Mutating a minibinder against EngB

The target was the probable GTP-binding protein EngB from the Bacteroidota/Chlorobiota group.

Target sequence: MKANNRFEKEPNQDYVTQFTKAEFVLSAPKLTFCPEDNLPEFCLAGRSNVGKSSIVNALTNQSKLAKTSNVPGKTREMNYFRINDSWYLVDLPGYGYAKVSKKEQQRWGQAMTEYLLKRQQLCLVLIVLDIRHKPHESDLDFMFWLAENAIPFANVFNKADKVGKKHHHDALVSLKELHEEMNIEVPVISISAQKKDGLTDLENLITEFIDDVPEA

Starting binder sequence: MSEKEKQKEEVRQELLKEDLDIGLEYAKNSPTDYEARLFLKKLRKFAKESEEREYYEKRIDELEKILFG

Every structure here was computed, and every verdict on binding came from a prediction of the interface, not from a measurement.

The first round combined I22L in binder helix 1 with I66E in helix 3, and the modelled interaction got stronger. I22 had rested against target P29, while leucine reached both P29 and K30, perhaps because its shape suited that loop better. Position 66 had no steady target contact before or after. Neither mutation was tested alone, and both entered the parent sequence, the best design so far.

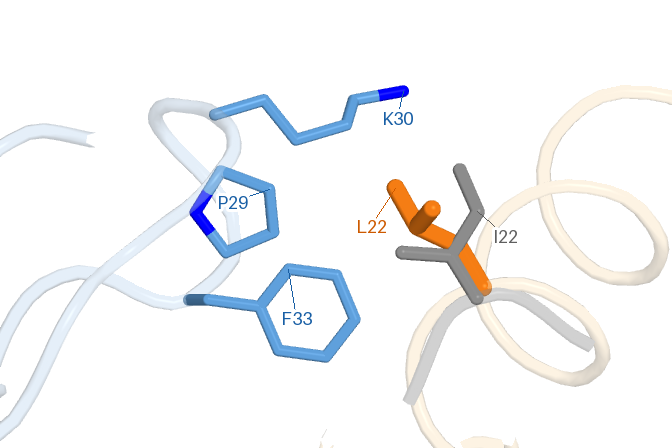
I22L beside target P29, K30 and F33, with the old side chain gray, the new one orange and target residues blue. Each close-up shows one of several predicted models, with close polar atoms joined by dashes; a bond that most other predictions lack is treated as absent in the text.

E35N and K45L, both in helix 2, were predicted to impair binding severely. E35 had touched target F24 and L26 and hydrogen-bonded to the S27 backbone, whereas the shorter asparagine kept only L26. Leucine at 45 gave up the salt bridge to target E36. The binder also shifted, suggesting that one or both polar links had held it in place. The pair was dropped.

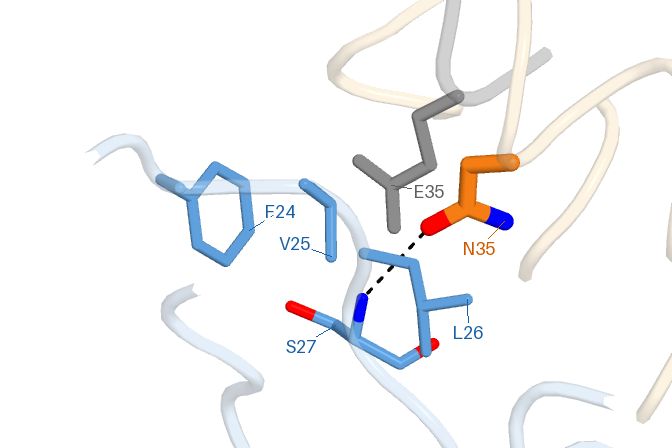
E35N beside target F24, V25, L26 and S27.

L38H, also in helix 2, was expected to help. Leucine had only grazed target V25, but histidine lay against L26 and hydrogen-bonded to the F33 backbone. A ring able to both pack and satisfy a backbone polar group probably explained the gain, even though binder E35 lost touch with target F24. H38 joined the parent sequence.

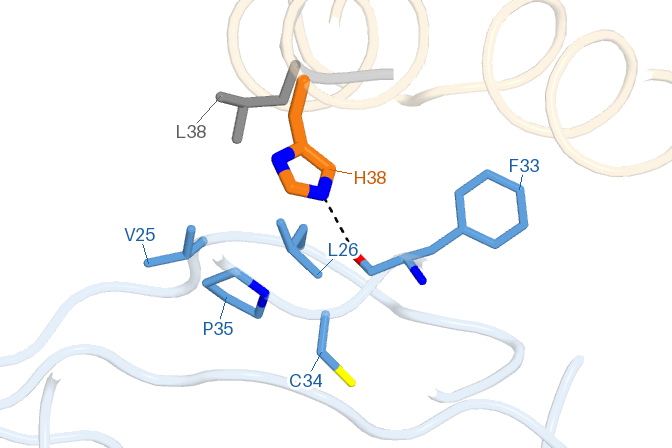
L38H among target V25, L26, F33, C34 and P35.

With D19G in helix 1 and F46E in helix 2, the modelled interaction became far weaker. D19 had formed a salt bridge with target K30 and a hydrogen bond with T32, and F46 had covered target T32 and F33. The variant could not be placed reliably, so its contacts were unknown. Removing a charge pair and putting an acid beside an aromatic ring were both plausible costs. Neither mutation was kept.

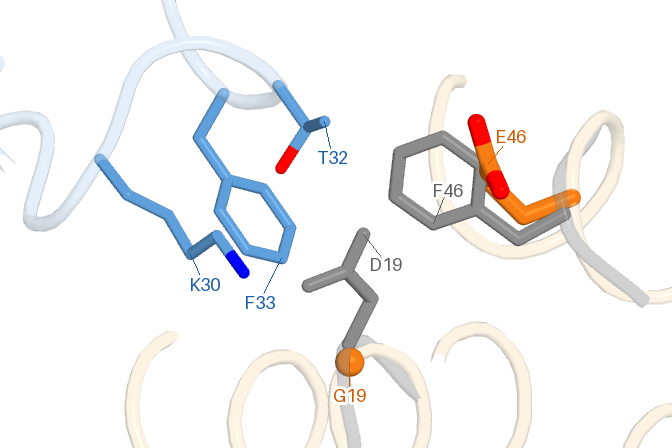
D19G and F46E laid onto the earlier design's pose, near target K30, T32 and F33.

The next round paired P31Q, in the loop after helix 1, with F46L, and was predicted to improve binding. Glutamine reached target F24 where proline had made no lasting contact, and leucine preserved the packing on target T32 and F33, so an aromatic ring seemed unnecessary at 46. Binder E35 regained target F24, while K42 lost its hydrogen bonds to the target backbone. The credit could not be divided, and both mutations were carried forward.

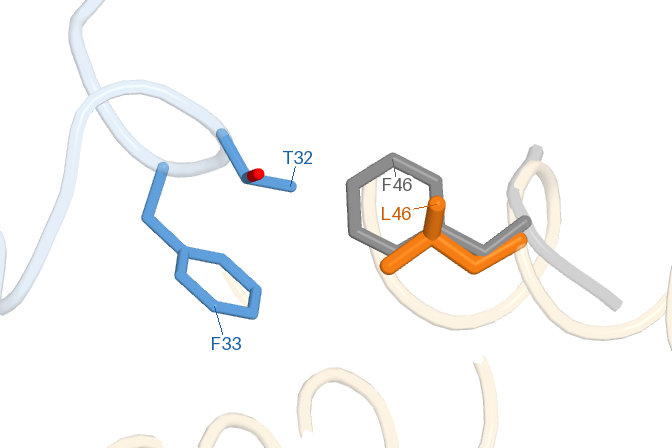
F46L next to target T32 and F33.

G23A, alone in helix 1, was expected to hurt. Glycine had scarcely met target F33, and the added methyl group packed against it. However, binder D19 lost its hydrogen bond to target T32, and binder K45 its salt bridge to E36. Even a small side chain here may have nudged the surfaces out of alignment, so the parent sequence kept glycine.

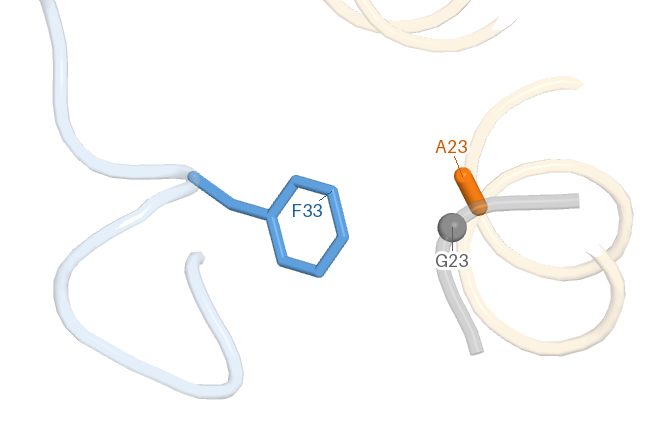
G23A facing target F33.

Predicted binding stayed about the same with K42L and K45R in helix 2. Leucine retained the lysine's packing on target T32 and F33 without its salt bridge to E36, while arginine at 45 still paired with that acid. The charge at 42 therefore looked dispensable, at least with a positive neighbor in place. The parent sequence was left alone.

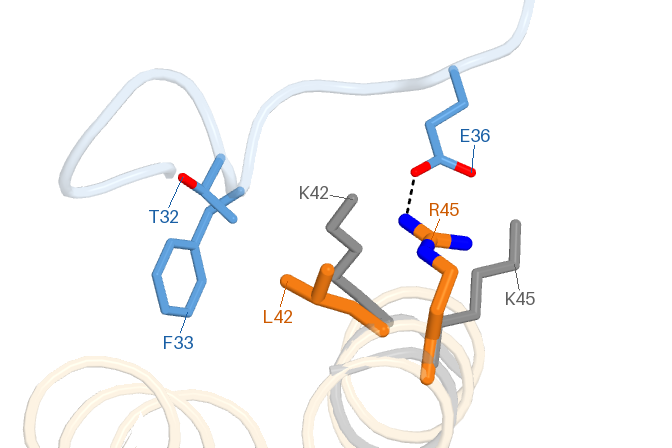
K42L and K45R with target T32, F33 and E36.

Y34T in helix 2 made no real difference to the modelled interaction. Tyrosine had leaned on target V25, and threonine made no steady contact, which suggested that this packing was worth little. The mutation was not adopted.

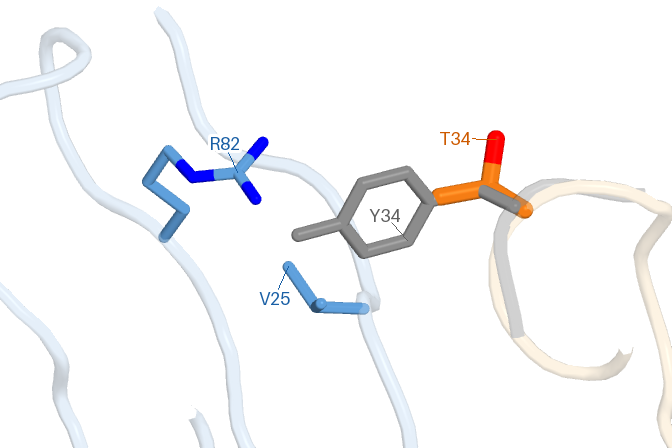
Y34T near target V25 and R82.

Combining G23A with the reversion H38L weakened the modelled interaction. Alanine again pressed on target F33, and binder D19 again lost its hydrogen bond to T32. Leucine at 38 only brushed target V25, giving up histidine's contact with L26 and bond to the F33 backbone. Earlier rounds had favored G23 and H38 separately, so both changes may have contributed. Neither was retained.

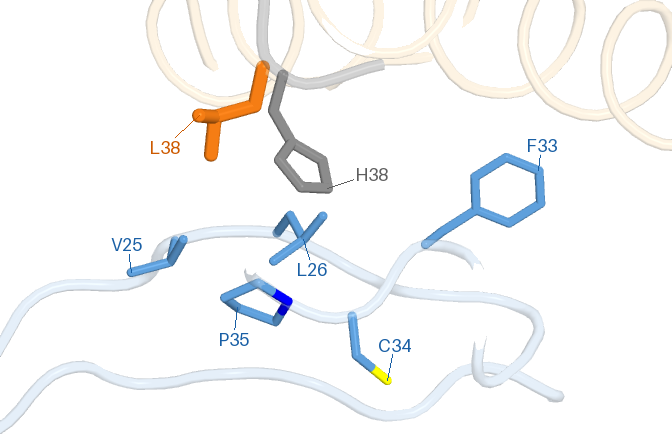
H38L among target V25, L26, F33, C34 and P35.

D19Q with E35A was expected to hurt badly. Glutamine still touched target K30 and hydrogen-bonded to T32, but being neutral it could not form the salt bridge. Alanine kept target L26 while losing F24 and the S27 backbone bond. Binder Q31 and K45 also let go of their partners. Either missing acid could have been responsible, and the parent sequence kept both.

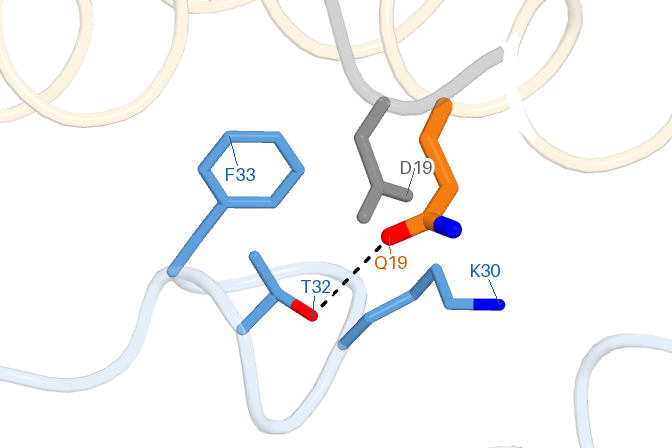
D19Q beside target K30, T32 and F33.

Y34Q left predicted binding essentially unchanged. Glutamine merely skimmed target V25 and R82, in place of tyrosine's packing on V25. As with threonine, the position appeared tolerant, and tyrosine stayed.

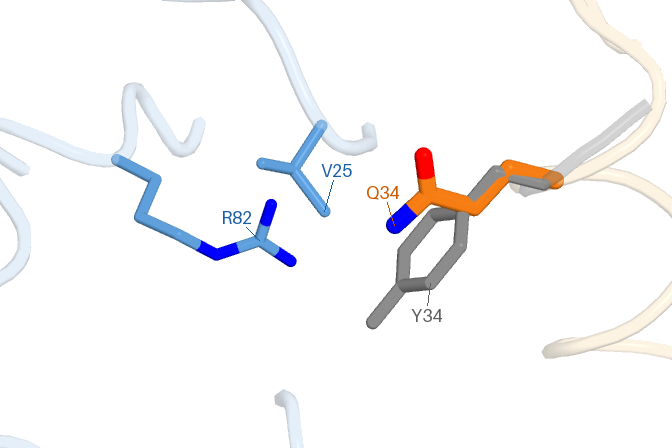
Y34Q near target V25 and R82.

The neighboring mutations Y34M and E35V made the modelled interaction much weaker. Methionine lost the contact with target V25. Valine touched L26 but not F24, and its side chain could not hydrogen-bond to the target S27 backbone. Binder Q31 lost F24 too. Given the tolerance at 34, E35V was the likelier cause, although it was not tested alone. Both were discarded.

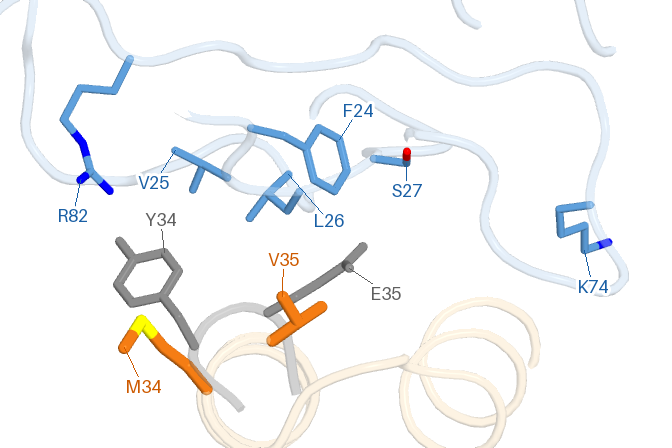
Y34M and E35V with target F24, V25, L26, S27, K74 and R82.

Y26H in helix 1, together with K42W, was predicted to impair binding greatly. Tyrosine had packed against target P29 and E77 and hydrogen-bonded to E77. Histidine kept P29 and that bond, and added contacts with S27 and F33. Tryptophan held only target F33, losing T32 and the E36 salt bridge. Elsewhere, binder H38 lost its backbone hydrogen bond, and F39 and L46 lost some packing. Since leucine had been tolerated at 42, tryptophan's bulk or the change at 26 seemed a better explanation than lost charge. The parent sequence stood.

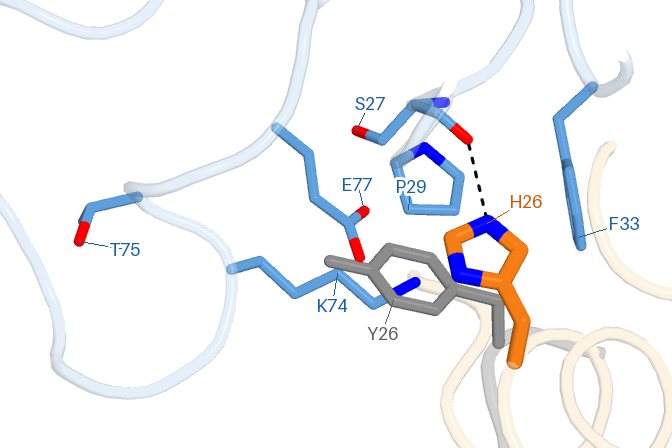
Y26H among target S27, P29, F33, K74, T75 and E77.

A large drop in predicted binding followed G23P and Q31R. Arginine touched target F24 just as glutamine had. Proline packed on target F33, which glycine had hardly reached, but along helix 1, D19 and Y26 lost their hydrogen bonds to the target and L22 came off P29. Proline may have crowded the site or distorted the helix, though a cost from arginine could not be excluded. Neither went forward.

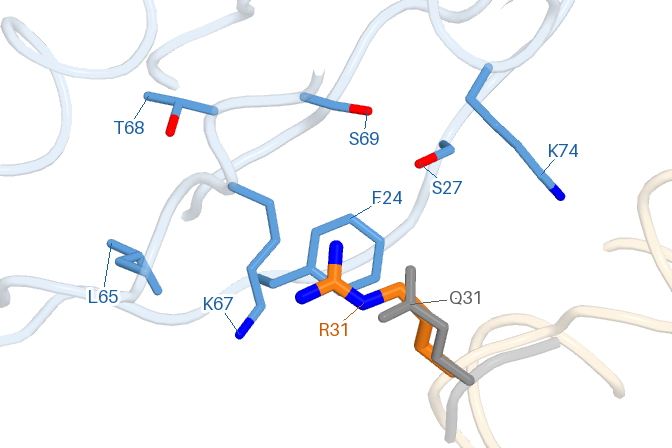
Q31R with nearby target residues including F24, S27 and K74.

D19Y plus E35L was expected to hurt severely. These mutations removed the acids that had engaged target K30 and T32 on one side and the S27 backbone on the other. No trustworthy pose emerged, so there were no new contacts to explain the result, but it agreed with the other rounds that replaced either acid. The pair was rejected.

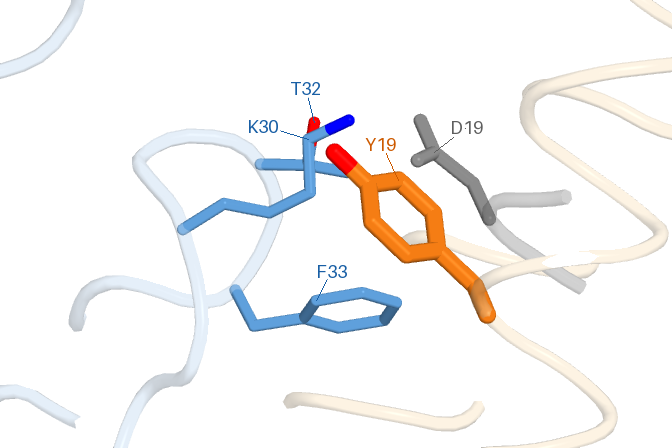
D19Y laid onto the earlier design's pose, near target K30, T32 and F33.

The best design overall carried I22L, P31Q, L38H, F46L and I66E. It had a confidently modelled interface and was predicted to bind far better than the start.

Its sequence: MSEKEKQKEEVRQELLKEDLDLGLEYAKNSQTDYEARHFLKKLRKLAKESEEREYYEKRIDELEKELFG

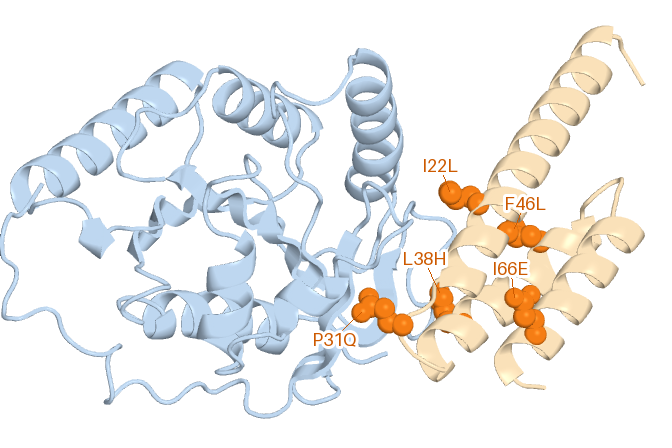
The whole final complex, with the target pale blue, the binder pale orange and side chains that differ from the start as orange spheres.

Overall, the predictions favored a binder that covered target P29 and F33 with nonpolar surface and placed polar groups around them. Binder L22, Y26 and F39 sat on P29, with Y26 also hydrogen-bonding to target E77, while F39, K42 and L46 sat on F33. The favored polar groups were aspartate at 19 for target K30 and T32, glutamate at 35 for the S27 backbone, histidine at 38 for the F33 backbone, and a positive side chain at 45 facing E36. Glutamine at 31 added contact with target F24, and position 34 seemed flexible.

The predictions argued against anything larger than glycine at 23, judging by alanine and proline. They also disfavored every variant that replaced D19 or E35, and those carrying glutamate at 46 or histidine at 26 with tryptophan at 42, although all of that evidence came from paired mutations.